# Reshaping a nanobody's interface with FlgA

The target is the flagellar basal body P-ring formation protein FlgA from Roseobacteraceae: MIWRALLFLCLAYPAGAETIVAARTIRAHAIILPTDVTLSTAQMANGFGQAADVVGQEARVVLYAGRPILIDDIGPPAIVTRNQLVRVVFQGAGLSIATEARALERGAAGDRIRIMNLSSRATLFGQIQDDGTIKVHR

The starting binder is a nanobody: DVQLVESGGGLVQPGGSLRLSCAASESFFRLYPMAWYRQGPGEQRELVAVIFPSGSTNYADSVKGRFTISRDNAKNMVYLLMSNLRPEDTAVYYCNRGRRDPWGQGTQVTVSS

This is the structural model for those sequences.
Amino acid sequence: MIWRALLFLCLAYPAGAETIVAARTIRAHAIILPTDVTLSTAQMANGFGQAADVVGQEARVVLYAGRPILIDDIGPPAIVTRNQLVRVVFQGAGLSIATEARALERGAAGDRIRIMNLSSRATLFGQIQDDGTIKVHR
Amino acid sequence: DVQLVESGGGLVQPGGSLRLSCAASESFFRLYPMAWYRQGPGEQRELVAVIFPSGSTNYADSVKGRFTISRDNAKNMVYLLMSNLRPEDTAVYYCNRGRRDPWGQGTQVTVSS
Repeated sequence: MIWRALLFLCLAYPAGAETIVAARTIRAHAIILPTDVTLSTAQMANGFGQAADVVGQEARVVLYAGRPILIDDIGPPAIVTRNQLVRVVFQGAGLSIATEARALERGAAGDRIRIMNLSSRATLFGQIQDDGTIKVHR
Repeated sequence: DVQLVESGGGLVQPGGSLRLSCAASESFFRLYPMAWYRQGPGEQRELVAVIFPSGSTNYADSVKGRFTISRDNAKNMVYLLMSNLRPEDTAVYYCNRGRRDPWGQGTQVTVSS
């Protein structure tokens, strides 16, 4: 009986590098559903590695079928809609002044949007806070 | 006004370690992926690492296995632990969420023998 030493060279595959891609075209402002996404074998540092970080987010731009979803393409669901009345807080130098404005853009917490001050009709930029107020910082 | 402040850079020998910190002034940053970028002399700014709200991470190929990004949402902090540093890691390091937010001053990392 001839002893044949089979040298098993185990190919160590690196842990799968995967990125989330759109399974179908997703319209801007749509909330991303589980059925809207799938994994691809490509890896991208500016992509998403798992559906849990994408599902429930809002598309900020059109997401075309078969394309990787990138970190800048999505964000939290909007909490301010266009034409919504919002409270604006001017904050700086130990002073806090509140007024009312109309949101000119849609956005989520952390988004900088244009607003129109109802009193002065001036257009300003402010940042949406967690509670939907707009912070203007000098 | 600067909403993200980088710190922890310095001069280190090859093979050394540094921990970078990014202090966020606003709690809404916890809702977003946070990223470290770097810019070497005469180079364009490049993505280094991303950490997601879930705690999952992505890395540029050049830093995989050497760098670790982490976050502490209770403290509004993001960290980059850099190990086994190489001269090519020399750069100004920036923390940002990748949207069109203003860039901070960054923190200089210099790896030199």

The binder's CDR1 loop lies over target P76, A109, G110 and D130, CDR2 meets target F48, D53 and I71, and CDR3 reaches target G110 and D111. Residues are numbered sequentially along each chain, without an antibody scheme. All structures and binding effects here are computed, and only experiments could confirm them.

Each trial makes one or more swaps in the template, the best binder so far, and is compared with it. Swaps are carried forward only where stated.

## CDR1 and the flanks of CDR2

Trial 1. What does F28L+R30E+V50I+R97K do?

Prediction: Binding is greatly reduced, and the model cannot place the binder reliably. In the template, F28 rests on target A109, G110 and Q127, R30 pairs with target D130, R97 hydrogen-bonds to the target G110 backbone, and V50 grazes target A45. Glutamate may repel target D130, but no swap can be blamed alone.

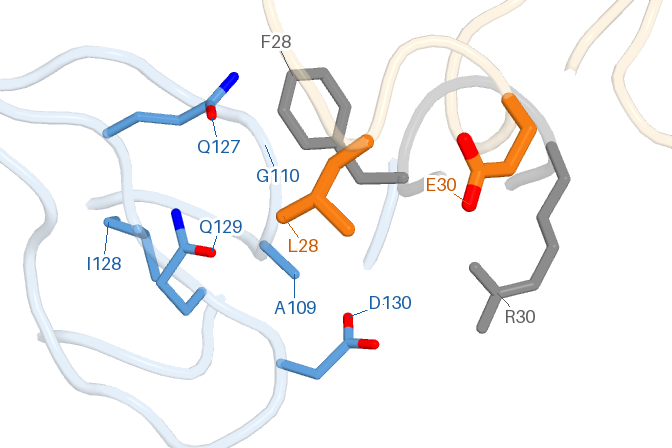
F28L+R30E near target A109, G110, Q127 and D130, with old side chains gray, new ones orange and target residues blue. Each close-up shows one of several predicted models, with close polar atoms joined by dashes; only those that persist from model to model count as bonds in the text.

Trial 2. How does Y59M fare?

Prediction: Modelled binding is about the same. Binder Y59 only brushes target Q43 and A45, so little seems lost when methionine finds no lasting partner. Elsewhere, binder V50 gains contact with target I71.

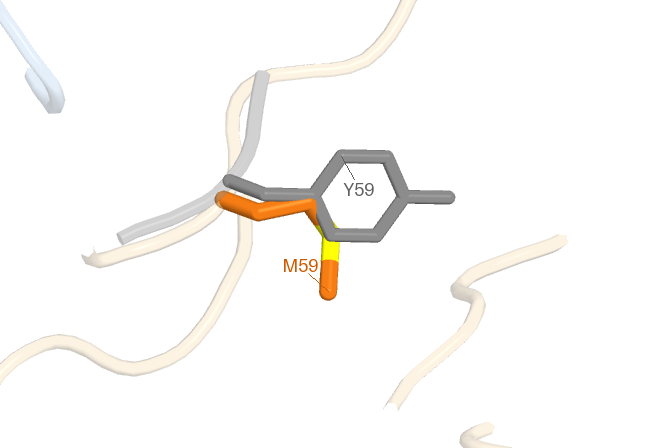
Y59M, with no target residue near enough to draw.

Trial 3. What follows from Y32V?

Prediction: The variant is about as likely to bind, by the model. Valine keeps tyrosine's contact with target P76 but loses its packing and backbone hydrogen bond at target A109. Neighboring contacts may be enough to hold the loop in this template.

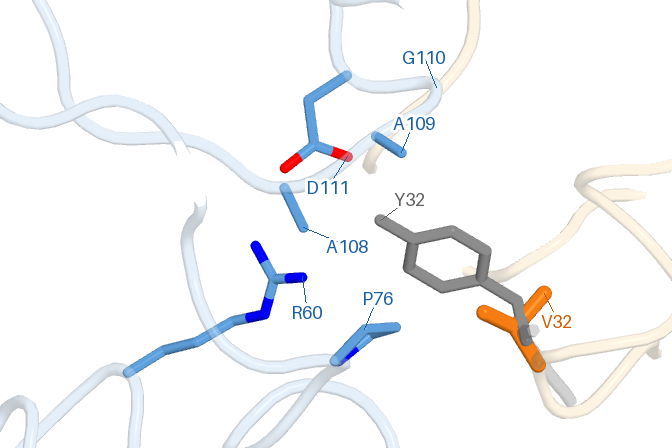
Y32V beside target P76, A109 and D111.

Trial 4. What about Y59Q?

Prediction: Computed binding is essentially unchanged. Glutamine, like tyrosine, merely skims target Q43 and A45, suggesting a peripheral position.

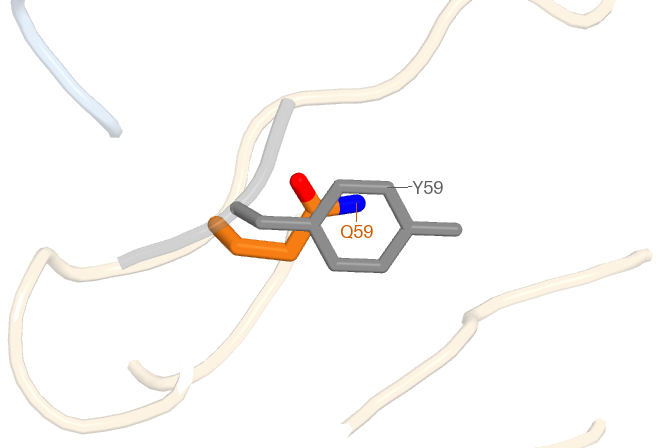
Y59Q, with no target residue in drawing range.

Trial 5. What is the effect of E26R?

Prediction: Expected binding holds steady. Binder E26 forms a salt bridge with target K135, whereas arginine makes no stable contact. The bridge apparently contributes little, as is common for ion pairs exposed to water.

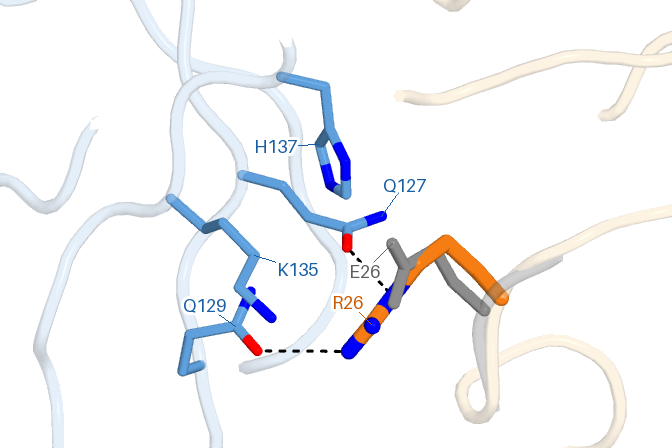
E26R near target Q127, K135 and H137.

## Around target D53 and A109

Trial 6. How does S54R compare?

Prediction: The model finds no clear change in binding. Serine's hydrogen bonds to target Q50 and D53 give way to arginine lying against target A52, possibly an even trade.

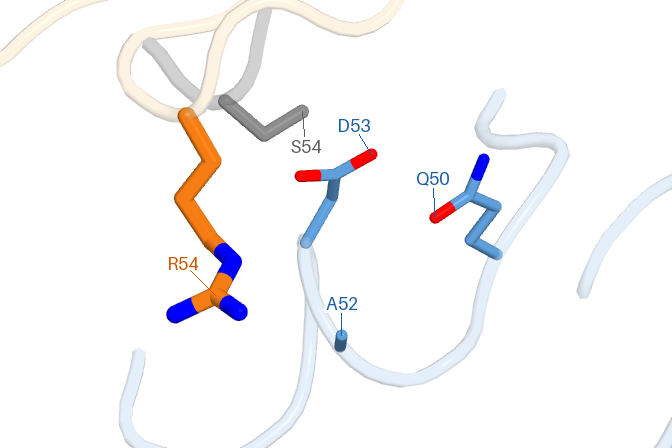
S54R with target Q50, A52 and D53.

Trial 7. What does P53R do?

Prediction: The swap is predicted to improve binding and joins the template. Proline has no lasting contact, while arginine hydrogen-bonds to the backbone of target D53. The binder's S54 backbone also gains a bond to that residue, so removing proline's constraint may help the loop settle. Farther away, binder D1 trades its hydrogen bond with target H137 for a salt bridge with target R112, and binder P33 loses touch with target I71.

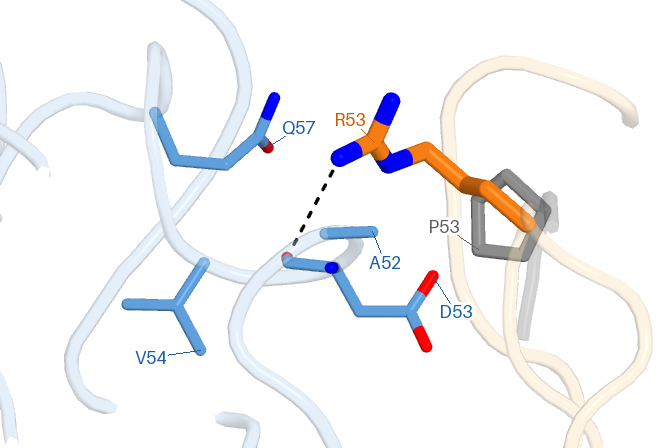
P53R near target A52, D53 and Q57.

Trial 8. What comes of S27E+F28Y+L31F+V50I?

Prediction: This variant is less likely to bind, by the model. Binder Y28 keeps most of phenylalanine's packing and hydrogen-bonds to the target D130 backbone, while binder I50 reaches target N46 as well as I71. Binder E27 grazes target Q129, and F31 loses leucine's faint contacts. These mostly preserved or added contacts do not explain the decline.

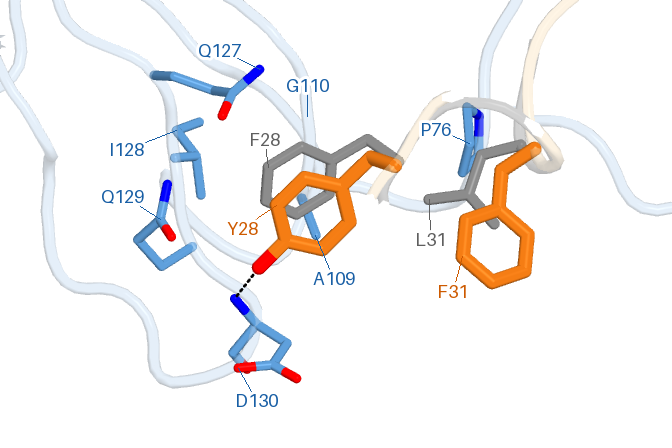
F28Y+L31F with target P76, A109, Q129 and D130.

Trial 9. How does R53Y fare?

Prediction: Modelled binding is sharply reduced. Tyrosine retains the bond to the target D53 backbone and adds others to target A52 and Q57, so local contacts offer no explanation. Binder F28 does lose target Q129 and D130, hinting that fitting the ring disturbs CDR1.

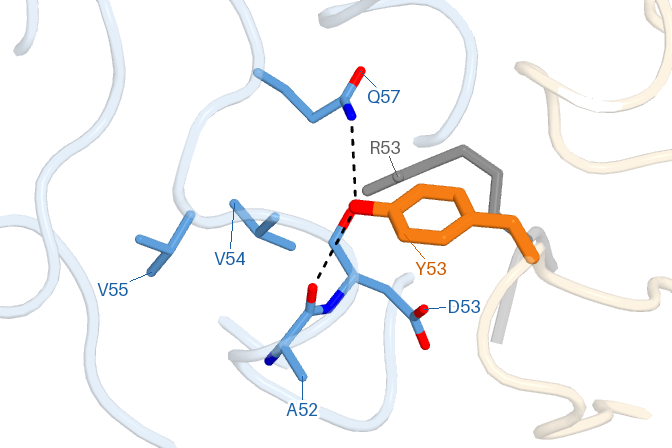
R53Y beside target A52, D53 and Q57.

Trial 10. What happens with L31E+F52L+Y59R+G98D?

Prediction: The set is predicted to impair binding. Binder L52 keeps target F48 and D53 but loses phenylalanine's contact with target I71. Binder D98 gains a salt bridge to target R60, yet sits near the like charge of target D111. Binder positions 31 and 59 remain marginal.

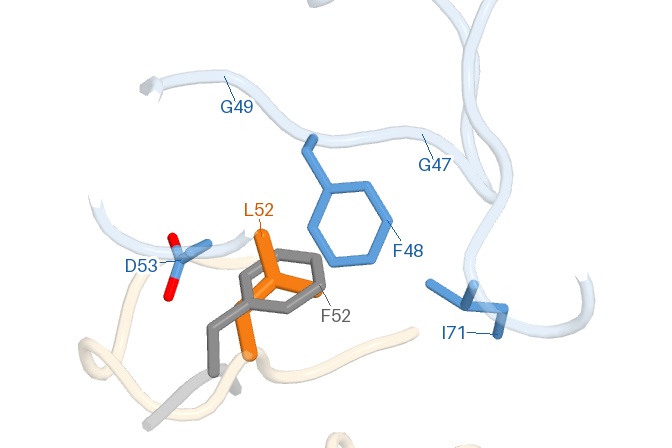
F52L among target F48, D53 and I71.

Trial 11. What about F28Y+P33A+S54D+P102L?

Prediction: Binding is far less likely, by the model. Binder S54's hydrogen bonds to target D53 are replaced by two neighboring negative charges, and binder S56 loses its bond there too. Repulsion is a plausible cause, though it is not tested alone. Binder Y28 preserves the ring's packing, and positions 33 and 102 have no firm contact before or after.

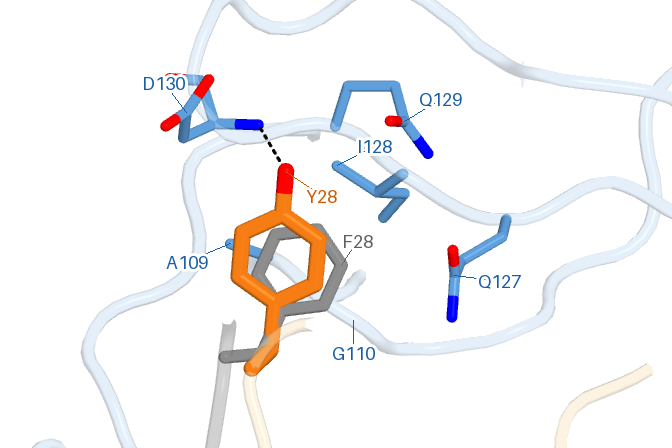
F28Y near target A109, G110, Q127 and D130.

Trial 12. What is the effect of Y32S+S54N+R97T+R99V?

Prediction: Computed binding falls steeply, with no dependable placement of the binder. In the template, Y32 hydrogen-bonds to target A109 and D111, S54 to target D53 and R97 to target G110, while R99 pairs with target D111. Changing these together probably removes too much polar anchoring.

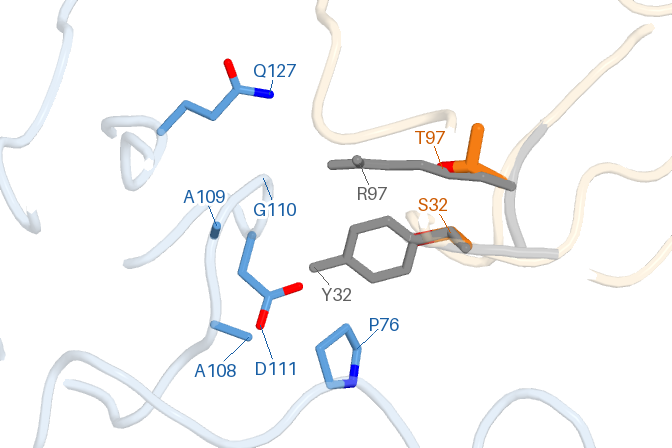
Y32S+R97T laid onto the template's pose, near target P76, A109, G110 and D111.

Trial 13. How does Y32F+R53S+Y59F+P102A compare?

Prediction: Expected binding is reduced. Binder F32 still meets target P76 but, lacking a hydroxyl, loses the bonds to target A109 and D111. The short S53 gives up arginine's bond to the target D53 backbone. Either loss could matter, while contacts at binder positions 59 and 102 stay negligible.

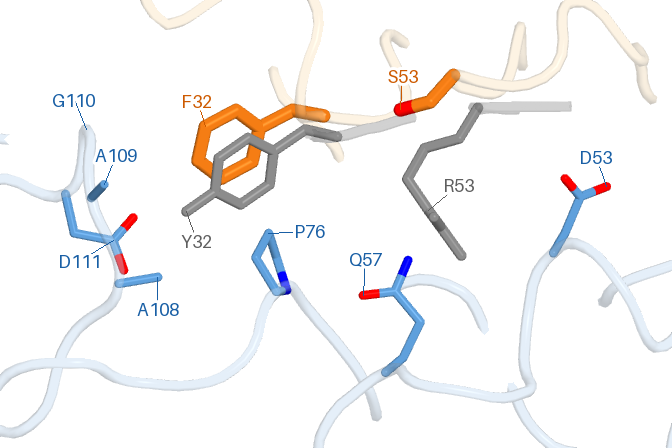
Y32F+R53S with target D53, P76, A109 and D111.

## The patch at target F48 and I71

Trial 14. What does F52L do alone?

Prediction: It is predicted to impair binding. Leucine again misses target I71, and hydrogen bonds vanish from binder S56 to target D53 and from binder N58 to target M44. The broader phenyl ring probably spans this patch and steadies CDR2, which could also account for trial 10.

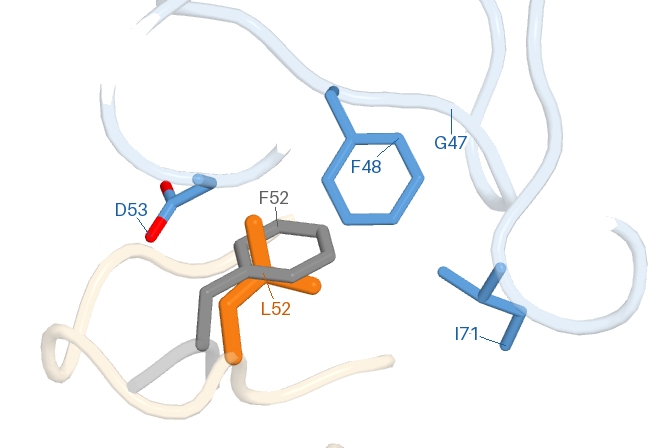
F52L beside target G47, F48, D53 and I71.

Trial 15. What does P33L do?

Prediction: Modelled binding is improved, and the template takes up the swap. Proline has no stable contact here, whereas leucine reaches target F48 and I71. Binder L47 also closes onto target I71. Burying more of this nonpolar surface is the likely benefit.

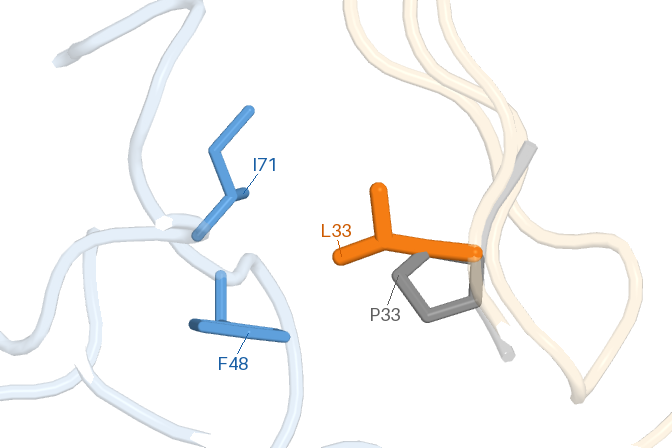
P33L with target F48 and I71.

## CDR1 at target P76 and A109

Trial 16. What comes of F28T+F29L+M34V+R99S?

Prediction: The variant is more likely to bind, by the model, and becomes the template. Binder T28 keeps target A109 and G110 but gives up Q127, Q129 and D130. Meanwhile binder R30 regains its salt bridge to target D130, and binder Y32 settles against target A109, perhaps because a smaller neighbor lets CDR1 fit better. Binder S99 only grazes target D72, on which arginine rested, and positions 29 and 34 still lack steady contact. No single swap can be credited.

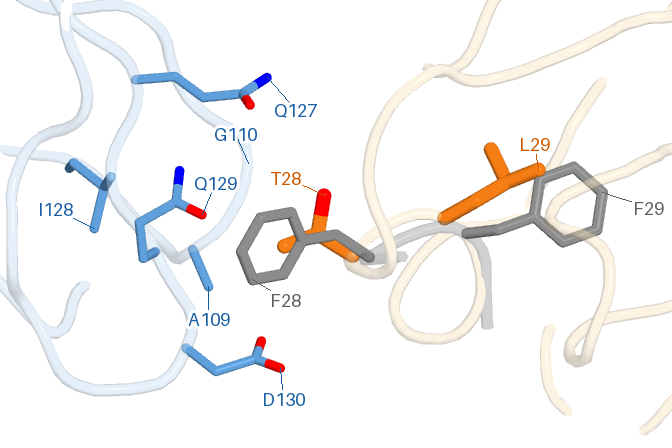
F28T+F29L near target A109, G110 and D130.

Trial 17. What happens with Y32F+R53Y+Y59M+S99G?

Prediction: Computed binding is greatly reduced. Binder F32 loses the bonds to target A109 and D111 and now touches target F48, Q57, I74 and G75 besides P76. Binder T28 and R30 lose their partners, suggesting that CDR1 slips. Binder Y53 lacks the contact arginine now makes with target Q57, while positions 59 and 99 stay peripheral.

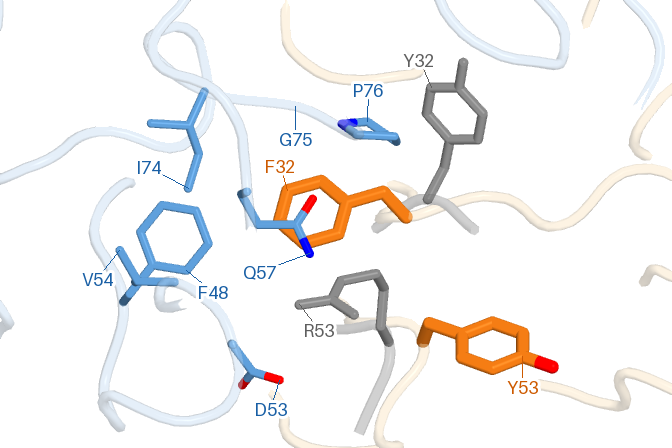
Y32F+R53Y among target F48, D53, Q57 and P76.

Trial 18. How does Y32V fare in this template?

Prediction: It is predicted to impair binding severely. Valine touches target Q57 and P76 but cannot make tyrosine's hydrogen bonds. Binder T28 loses target A109 and G110, and binder L33 loses target F48. The same swap is neutral in trial 3, where binder F28 is present and Y32 has no bond to target D111, so the remodelled loop appears to depend more on tyrosine.

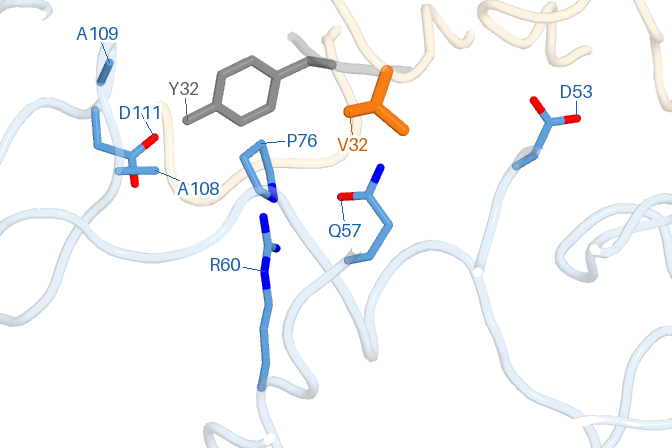
Y32V near target Q57, P76, A109 and D111.

## The interface as a whole

The best design carries F28T+F29L+P33L+M34V+P53R+R99S and is far more likely to bind than the starting nanobody, by the model, with a confidently predicted interface.

Its sequence is: DVQLVESGGGLVQPGGSLRLSCAASESTLRLYLVAWYRQGPGEQRELVAVIFRSGSTNYADSVKGRFTISRDNAKNMVYLLMSNLRPEDTAVYYCNRGSRDPWGQGTQVTVSS

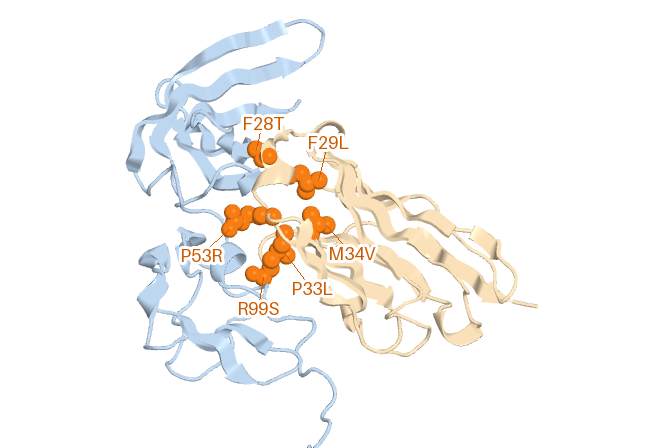
The final complex, with the target pale blue, the binder pale orange and side chains that differ from the start as orange spheres.

At target F48 and I71, the predictions favor nonpolar cover from binder L33 and aromatic F52, supported by L47 and V50. Around target D53, they favor arginine at binder position 53 and hydrogen-bond donors such as S54 and S56, with binder N58 bonding to the nearby target backbone.

Along target A109 to D111, the favored binder offers Y32, whose ring packs while its hydroxyl bonds, together with compact T28 and a hydrogen bond from R97. Positively charged binder R30 complements target D130. Binder positions 26 and 59 tolerate the single swaps tried.

The predictions disfavor leucine at binder position 52, tyrosine at 53 and replacing Y32 once CDR1 is remodelled. Combined swaps also argue, less directly, against acidic side chains facing target D53 or D130. Extra contacts alone do not ensure better predicted binding, and a swap tolerated in one template needs checking again in the next.